# Reshaping a nanobody against a molybdopterin synthase sulfur carrier subunit

The surface covered by this nanobody combines an exposed strand, the loops on either side of it and a neighboring helical stretch. It belongs to the molybdopterin synthase sulfur carrier subunit of Pucciniales, the rust fungi. All the structures here are computer models, so read every outcome as a prediction rather than a measurement.

Target sequence: MASDSLVTILLFASARSSVPGEPTSIKLQLPNVTPQSLISVRMVREALEGHARVSGWNTFPDILRRSAFAVDDQMIPIDQEAHAKVELENVLAVIPPVSGG

Starting nanobody: QVQLVESGGGLVQPGGSLRLSCAASGFTDSDDDSGWFRQDPGKEREFVAALSWSGGGTAYADSVKGRFTISRDNAKNTLYLQMNNPKPEDTAVYYCARDETDKEQNIWEVILYWGQGTQVTVSS

Backbone model:
């Protein structure tokens, strides 16, 4: 049960460096998810932000809000995240924006 | 089985005070990071306050700094939010959250648990 609810999220660039300890990835467990529950990218974003906030990461939440998610290397527009389905075998990535120029 | 149960919500007058509690059970670590969030219907859940064991202190959203205080009683495994001088815009369902993270090596396993929420209504 516990291992079946972990979503893998890769961290790159400023998304990784803004986390104290700079993990390469986070396996995020979504509590209260059943086998019949639908998992969306929006749910993953909200859980990851929640974790960052309770952990006191001062920079990561701002980076996350400006970042897009990819699911198995497919970029997900932020306005479609509520409907973008996530399977537990998928690998997500936080893709921070490239600053100008 | 882990559980977070919020209590202490209700109706409060502007300028009054209210204390929310979040009782935790079933957790194996006593020093997990935790915090409070709130949500209006139809809006995104917003951060209110955090008590970070690993980050060494407290953090607050700008909108509540100086008015709300987060604290924890480790003996009771209970997280508190003291709401002083509440304003009508503080009306929301308040949720506690508790993090369990295994930080071995470069791959972290993160579990964020949520309570069921408690309604706070600040009358005008």
């Amino acid at each position: 049960m516990a291992s079946d609810s972990l979503v893998t999220i890769l961290l790159f660039a400023s998304a990784r460096s803004s986390v104290p300890g700079e993990p390469t990835s986070i396996k995020l467990q979504l509590p209260n998810v059943t086998p019949q529950s639908l998992i969306s990218v929006r749910m993953v974003r909200e859980a990851l932000e929640g974790h960052a906030r309770v952990s006191g990461w001062n920079t990561f939440p701002d980076i996350l809000r400006r970042s897009a998610f990819a699911v198995d290397d497919q970029m997900i527009p932020i306005d479609q995240e509520a409907h973008a389905k996530v399977e537990l075998e998928n690998v997500l990535a936080v893709i921070p924006p490239v600053s100008g120029g | 089985q882990v559980q977070l149960v919020e209590s202490g919500g209700g109706l409060v007058q502007p300028g009054g005070s209210l204390r929310l509690s979040c009782a935790a059970s079933g957790f194996t670590d006593s020093d997990d990071d935790s915090g409070w969030f709130r949500q209006d219907p139809g809006k995104e859940r917003e951060f209110v306050a955090a008590l970070s064991w690993s980050g060494g202190g407290t953090a607050y959203a700008d909108s509540v700094k100086g008015r709300f205080t987060i604290s924890r009683d480790n003996a009771k495994n209970t997280l508190y939010l003291q709401m002083n001088n509440p304003k009508p815009e503080d009306t929301a369902v308040y949720y506690c959250a508790r993090d369990e993270t295994d930080k071995e090596q470069n791959i972290w396993e993160v579990i964020l648990y949520w309570g069921q929420g408690t309604q706070v209504t600040v009358s005008s």

Residues are numbered sequentially along each chain, without an antibody numbering scheme. In the starting model, the binder's third variable loop, CDR3, runs along the target strand from Ser25 to Gln29. Residues from CDR1, CDR2 and the framework meet the target's helical stretch around Gly50 to Ser55.

Each design is made from, and compared with, the template, meaning the best design so far. Replacements are always in the binder.

## Phe97 and Trp113

With phenylalanine in place of Ala97 and tryptophan in place of Tyr113, the design is far superior by the score and becomes the template. Both original CDR3 residues only graze the target. Phe97 now rests on target Gly50 and Val54, and Trp113 covers target Pro31 and Asn32. Framework Arg45 also gains contact with target Glu46, while binder Asp33 and Ser52 lose their contacts with target Ser55. The larger rings plausibly bury more surface, though neither can be credited alone.

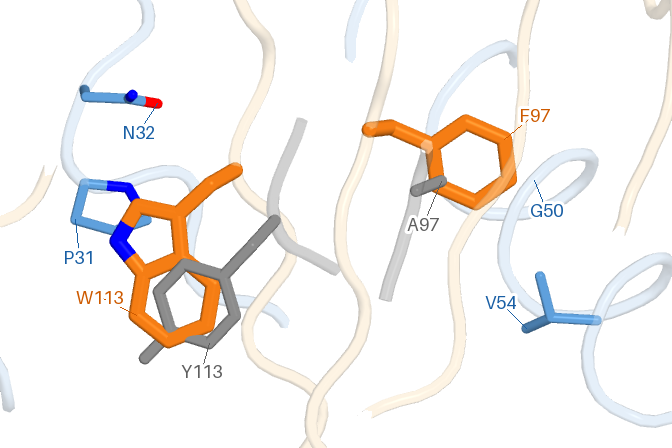
Phe97 and Trp113 replacements near target Pro31, Asn32, Gly50 and Val54, with old side chains gray, new ones orange and target residues blue. Here and below, any dashes link polar atoms that lie close in one sampled model; the text follows the consensus of the predictions, so the two can differ.

## Ala108 and Asp112

Alanine in place of Trp108, with aspartate in place of Leu112, is predicted to be very harmful, and no reliable complex emerges. In the template, Trp108 lies against target Val19, Gly21, Pro23 and Trp57, and Leu112 against target Leu30 and Ala47. Stripping one nonpolar patch and putting a charge beside another could each contribute.

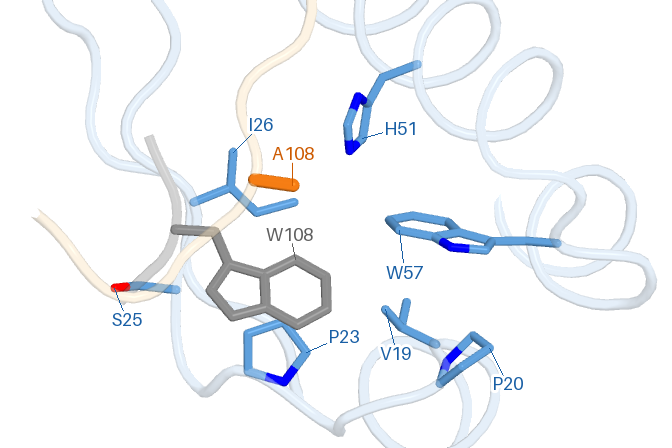
Alanine in place of Trp108, overlaid on the template's pose near target Val19, Pro23 and Trp57.

## Trp97 and His106

Tryptophan in place of Phe97 and histidine in place of Asn106 give a far inferior score, with no dependable placement on the target. Phe97 fits against target Gly50 and Val54, where a double ring may be too large. Asn106 hydrogen-bonds through its backbone to target Thr24 and Ser25. Either replacement could be responsible.

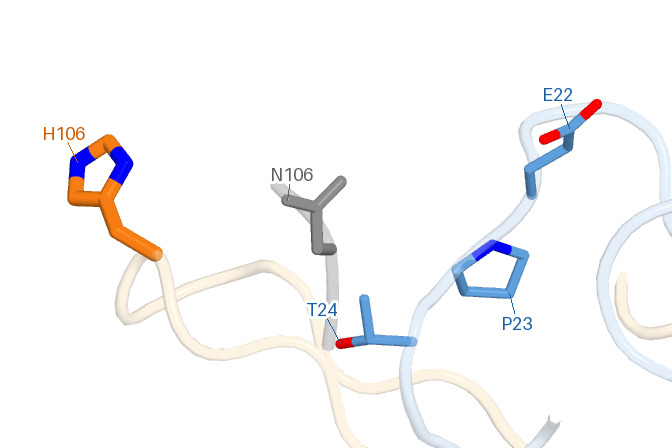
Histidine in place of Asn106, overlaid on the template's pose beside target Glu22, Pro23 and Thr24.

## His111

Histidine in place of Ile111 is predicted to do substantial harm. Isoleucine touches target Gln29 and Pro31; histidine keeps Gln29 and hydrogen-bonds to it, but leaves Pro31 to binder Trp114. Framework contacts with target Arg42, Glu46 and Glu49 are also lost. A new hydrogen bond need not be a net gain, since polar groups give up bonds to water to form it.

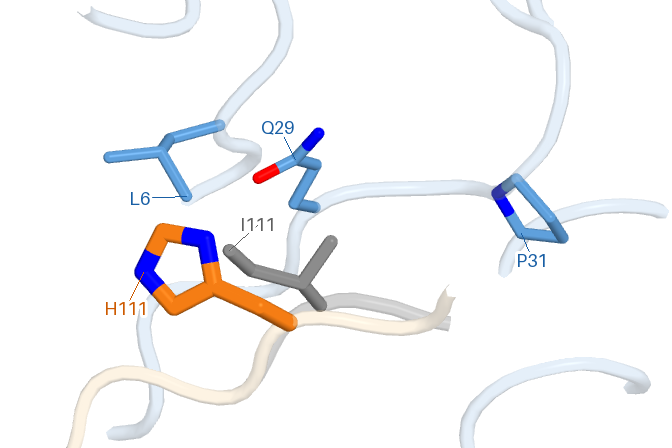
Histidine in place of Ile111, beside target Gln29 and Pro31.

## Tyr106, Leu110 and Leu111

This design has tyrosine in place of Asn106 and leucine in place of both Val110 and Ile111, and it is far inferior by the score. Tyr106 keeps backbone bonds to target Thr24 but loses the packing there and the bond to target Ser25. Both leucines keep their predecessors' partners, including target Ile26, Leu28 and His51 for position 110. The end of the strand pairing may be fraying, but the cause is not isolated.

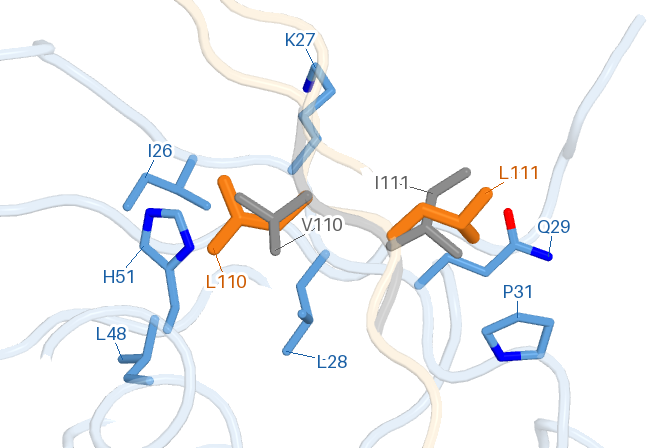
Leucines in place of Val110 and Ile111, near target Ile26, Leu28, Gln29, Pro31 and His51.

## Ser107 and Ala110

Serine in place of Ile107, together with alanine in place of Val110, is expected to be very harmful and leaves the binding arrangement uncertain. Ile107 normally lies on target Lys27, and Val110 nestles among target Ile26, Leu28 and His51. Both are beta-branched, a shape that favors extended strands, so the pair may sacrifice backbone preference as well as packing.

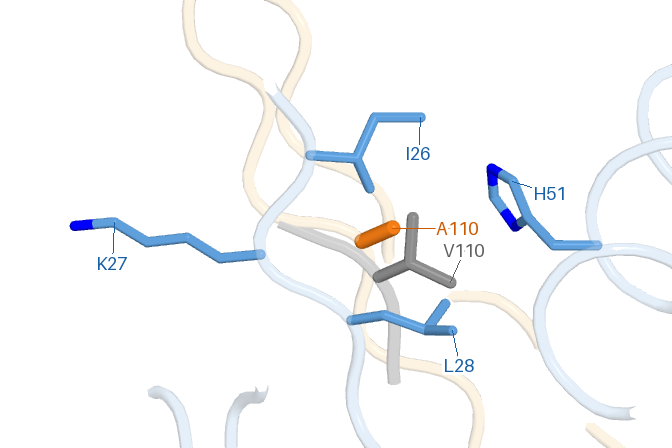
Alanine in place of Val110, near target Ile26, Leu28 and His51.

## Phe33 and Ala111

The score is far inferior with phenylalanine in place of Asp33 and alanine in place of Ile111, and the model finds no convincing complex. Asp33, in CDR1, sits against target Val54, where a ring might crowd the helix. Alanine has less reach toward target Gln29 and Pro31 than isoleucine. The two effects cannot be separated.

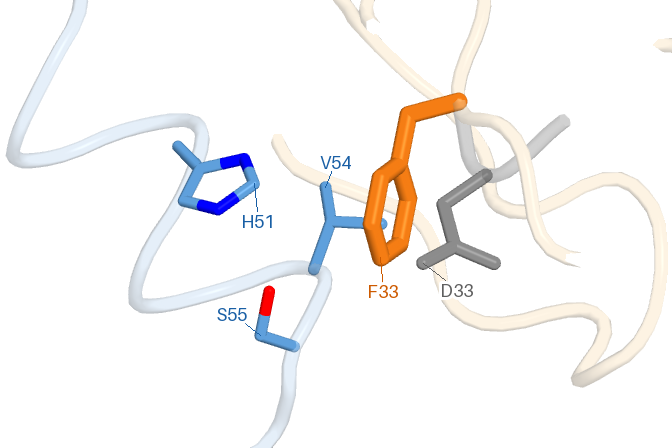
Phenylalanine in place of Asp33, near target His51, Val54 and Ser55.

## Pro33 and Asp111

Proline in place of Asp33, paired with aspartate in place of Ile111, is predicted to be harmful. Pro33 still touches target Val54, but binder Ser52 loses the hydrogen bond it makes to that residue's backbone in the template. Asp111 retains target Gln29 and loses Pro31. As with histidine, a polar group may suit position 111 poorly, although the proline could share the blame.

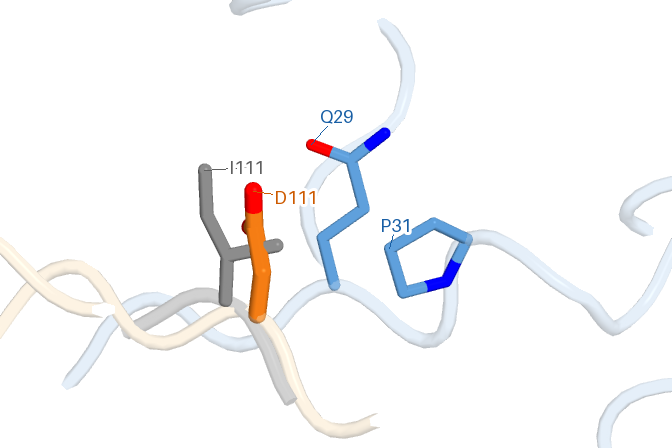
Aspartate in place of Ile111, beside target Gln29 and Pro31.

## Tyr33 and Tyr113

With tyrosine in place of both Asp33 and Trp113, the design is far inferior by the score and has no trustworthy docked position. Restoring the original Tyr113 removes the larger ring that covers target Pro31 and Asn32. Tyr33 again brings an aromatic group toward target Val54, which hints at limited room without proving it.

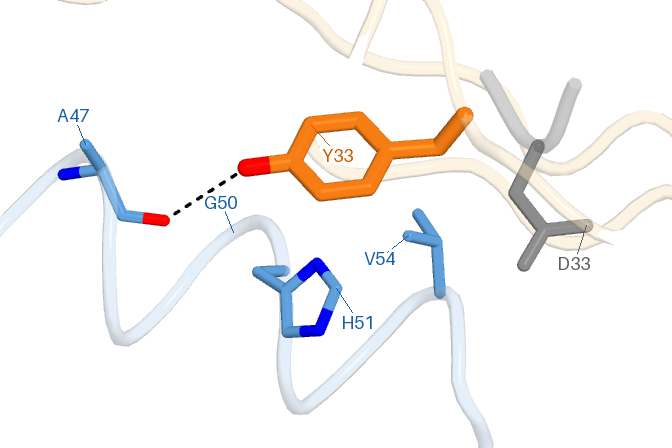
Tyrosine in place of Asp33, near target Gly50, His51 and Val54.

## Leu101 and Gly106

The prediction for leucine in place of Thr101 and glycine in place of Asn106 is severe harm. Leu101 still touches target His51 but cannot reproduce threonine's hydrogen bond to it. Gly106 preserves the backbone bonds to target Thr24 and Ser25, yet no longer packs against Thr24. The missing hydroxyl, a more flexible loop or both may explain the result.

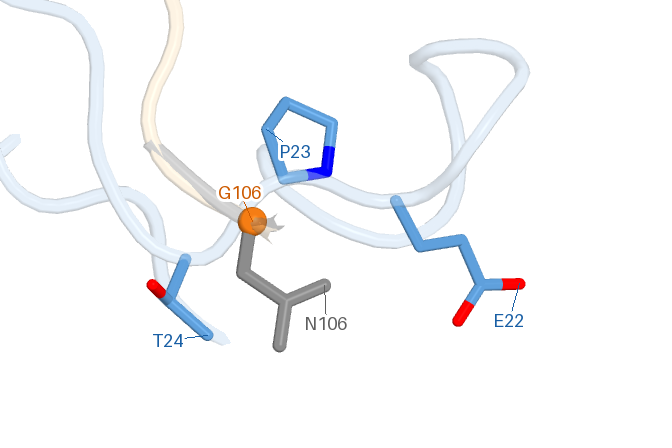
Glycine in place of Asn106, beside target Glu22, Pro23 and Thr24.

## Gly108 and Gly110

Glycine in place of both Trp108 and Val110 yields a far inferior score and no credible complex. In the template, these residues pair their backbones with target Ser25, Lys27 and Gln29 while their side chains cover nonpolar surface. Glycine can make the same backbone bonds, but it offers no side chain and probably leaves the strand too flexible.

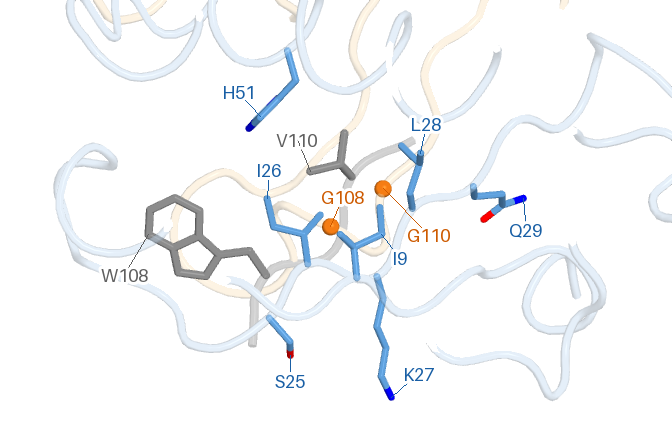
Glycines in place of Trp108 and Val110, overlaid on the template's pose along target Ser25 to Gln29.

## Thr99

Threonine in place of Asp99 is predicted to be helpful, and this design becomes the template. Both residues hydrogen-bond to target His51 and touch His51 and Val54, so the contacts alone do not explain the gain. One possibility is that a neutral hydroxyl costs less to shield from water than a charged carboxylate.

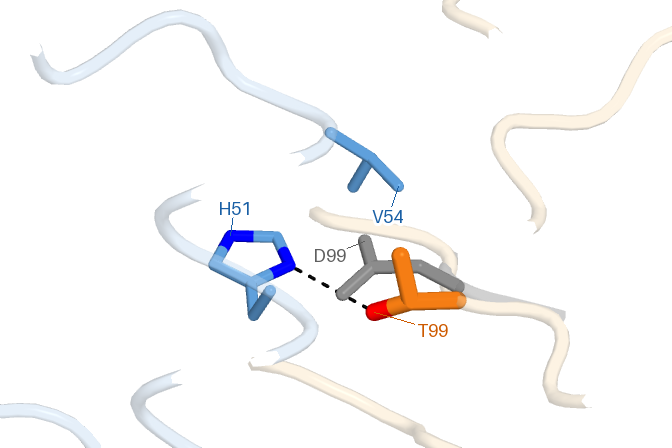
Threonine in place of Asp99, beside target His51 and Val54.

## Ser106 and His108

Combining serine in place of Asn106 with histidine in place of Trp108 is far inferior by the score, and the binder cannot be placed reliably. Serine shortens the side chain beside target Thr24. Histidine, smaller and more polar than tryptophan, may be a poor partner for target Val19, Pro23 and Trp57, though it is not tested alone.

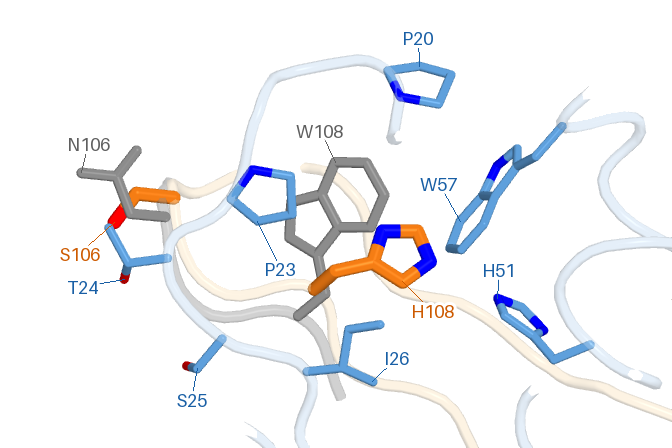
Histidine in place of Trp108 and serine in place of Asn106, near target Pro23, Thr24 and Trp57.

## Pro108 and Ala112

Proline in place of Trp108 and alanine in place of Leu112 are predicted to be harmless together: the score is about the same, and the template is retained. Pro108 keeps only target Pro23 and a backbone bond to Lys27. Ala112 keeps its backbone bond to target Gln29 but loses Leu30 and Ala47.

Other contacts shift, with binder Val2, Phe37 and Phe97 gaining target Asn32, Arg53 and Ala47, respectively, while a few framework and CDR2 contacts disappear. Those gains, or proline's rigidity, may compensate. In this combination, a large ring at 108 is dispensable.

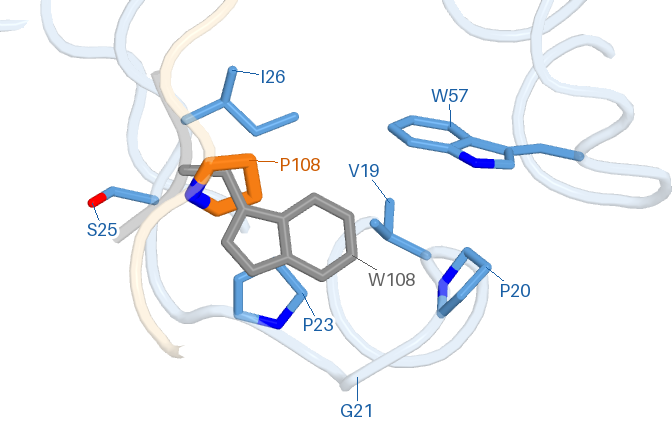
Proline in place of Trp108, near target Val19, Pro23 and Trp57.

## Trp109

By the score, tryptophan in place of Glu109 is far inferior, and no well-defined complex results. Glu109 only brushes target Leu6 and Lys27, so direct contacts explain little. The glutamate may offer longer-range attraction to the lysine, or the bulky ring may disturb the loop.

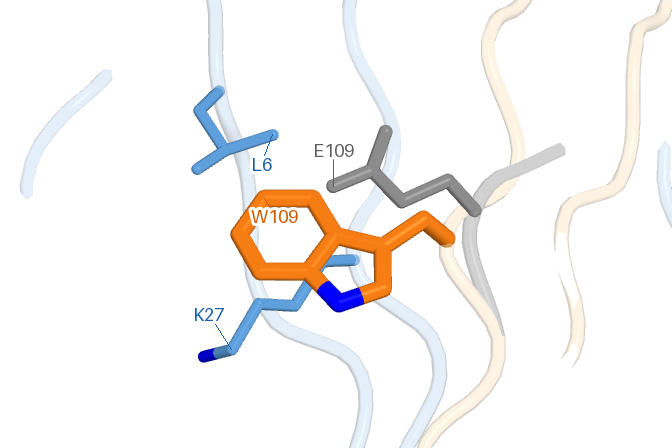
Tryptophan in place of Glu109, near target Leu6 and Lys27.

## Gly108

Glycine in place of Trp108, with no other replacement, is predicted to be very harmful and leaves the complex unresolved. Removing the side chain that meets target Val19, Gly21, Pro23 and Trp57 is therefore enough to upset the model. Given the proline result, this position may need either broad packing or a restrained backbone, and glycine supplies neither.

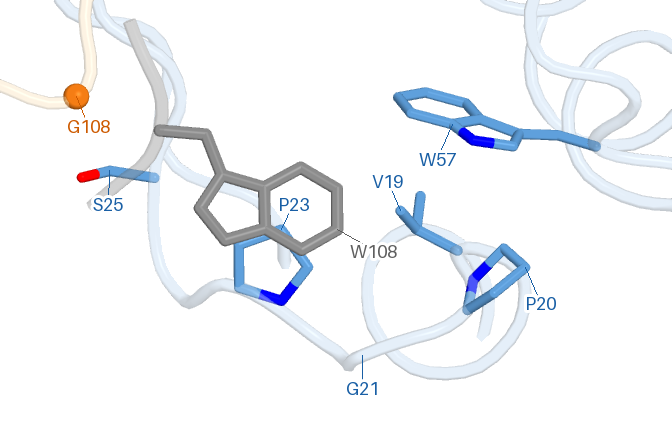
Glycine in place of Trp108, overlaid on the template's pose near target Val19, Pro23 and Trp57.

## Met97, Tyr108 and Leu111

Methionine in place of Phe97, tyrosine in place of Trp108 and leucine in place of Ile111 make a design that is superior by the score and becomes the template. Met97 keeps target Gly50 and Val54. Tyr108 gives up target Gly21 but retains Val19, Pro23, Trp57 and the strand pairing, and adds a hydrogen bond to the backbone of target Pro20.

Leu111 touches only target Gln29, so contact with Pro31 is not essential there. Binder Phe37 regains target Val54, while framework contacts with target Glu46 and Glu49 disappear. Tyrosine's extra bond is an appealing explanation, but the gain belongs to the three replacements together.

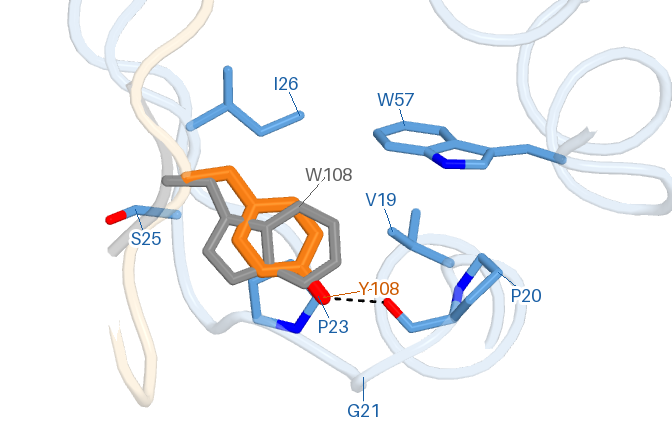
Tyrosine in place of Trp108, near target Val19, Pro20, Pro23 and Trp57.

## Val52, Lys54 and Ile99

Valine in place of Ser52, lysine in place of Ser54 and isoleucine in place of Thr99 are predicted to be very harmful, giving no reliable arrangement. The design removes two hydroxyls that hydrogen-bond in the template: Ser52 to the backbone of target Val54, and Thr99 to target His51. Binder Ser54 only skims target Ser55, so lysine's role is unclear.

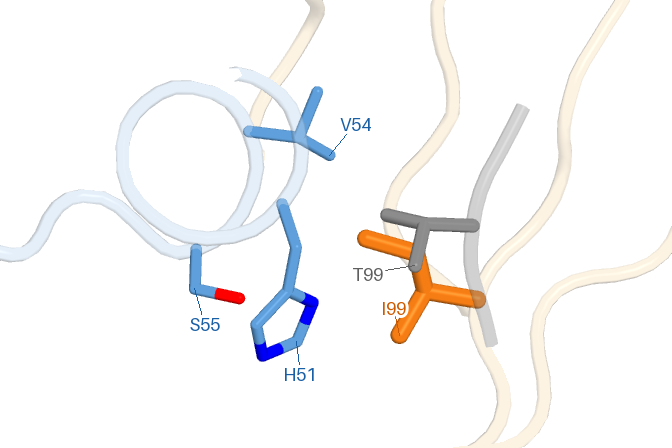
Isoleucine in place of Thr99, near target His51, Val54 and Ser55.

## Leu52 and Ala99

With leucine in place of Ser52 and alanine in place of Thr99, the score is inferior. Leu52 trades its hydrogen bond for packing against target Val54 and Gly56, while Ala99 hardly reaches target His51 or Val54. Binder Trp114 gains a backbone bond to target Asn32, and Asn106 loses its packing on target Thr24. The new contacts apparently do not make up for those lost.

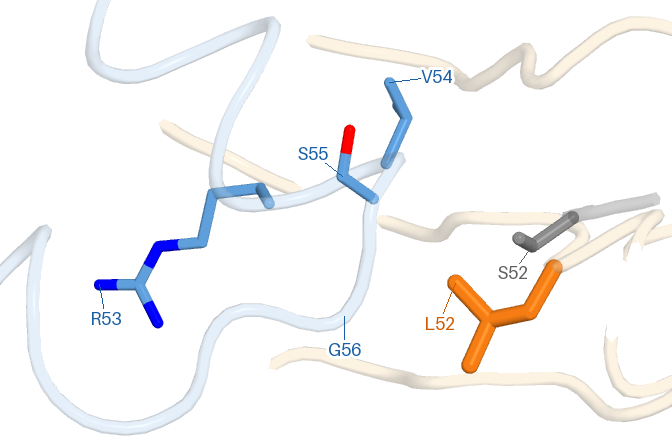
Leucine in place of Ser52, beside target Val54, Ser55 and Gly56.

## What this target favors

The best design carries Met97, Thr99, Tyr108, Leu111 and Trp113. It is far superior to the start by the score, and its interface is modeled with confidence.

Final nanobody: QVQLVESGGGLVQPGGSLRLSCAASGFTDSDDDSGWFRQDPGKEREFVAALSWSGGGTAYADSVKGRFTISRDNAKNTLYLQMNNPKPEDTAVYYCMRTETDKEQNIYEVLLWWGQGTQVTVSS

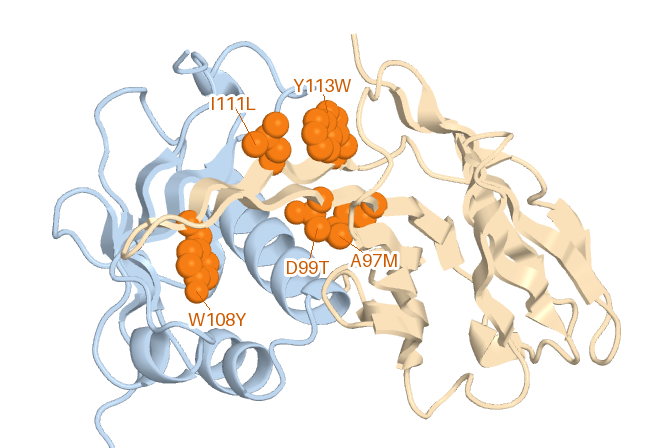
The final complex, with the target pale blue, the binder pale orange and side chains that differ from the start as orange spheres.

The predictions favor a CDR3 whose backbone, at positions 106, 108, 110 and 112, pairs with target Thr24 to Gln29. Along it, they favor tyrosine or tryptophan at 108 against target Val19, Pro23 and Trp57, valine at 110 against target Ile26 and Leu28, and leucine or isoleucine at 111 beside target Gln29. Proline at 108 is tolerated when paired with Ala112.

On the helix, the preferred designs place methionine or phenylalanine at 97 over target Gly50 and Val54. Small hydroxyl-bearing residues supply hydrogen bonds: Thr99 and Thr101 to target His51, and Ser52 to the backbone of target Val54. Trp113 extends the coverage to target Pro31 and Asn32.

The clearest replacements to avoid, each predicted to be harmful alone, are glycine at 108, tryptophan at 109 and histidine at 111. Aromatic rings at 33, replacement of Asn106 or Val110, and loss of those hydroxyls also accompany poorer predictions, but only in combinations, so these cautions are less certain.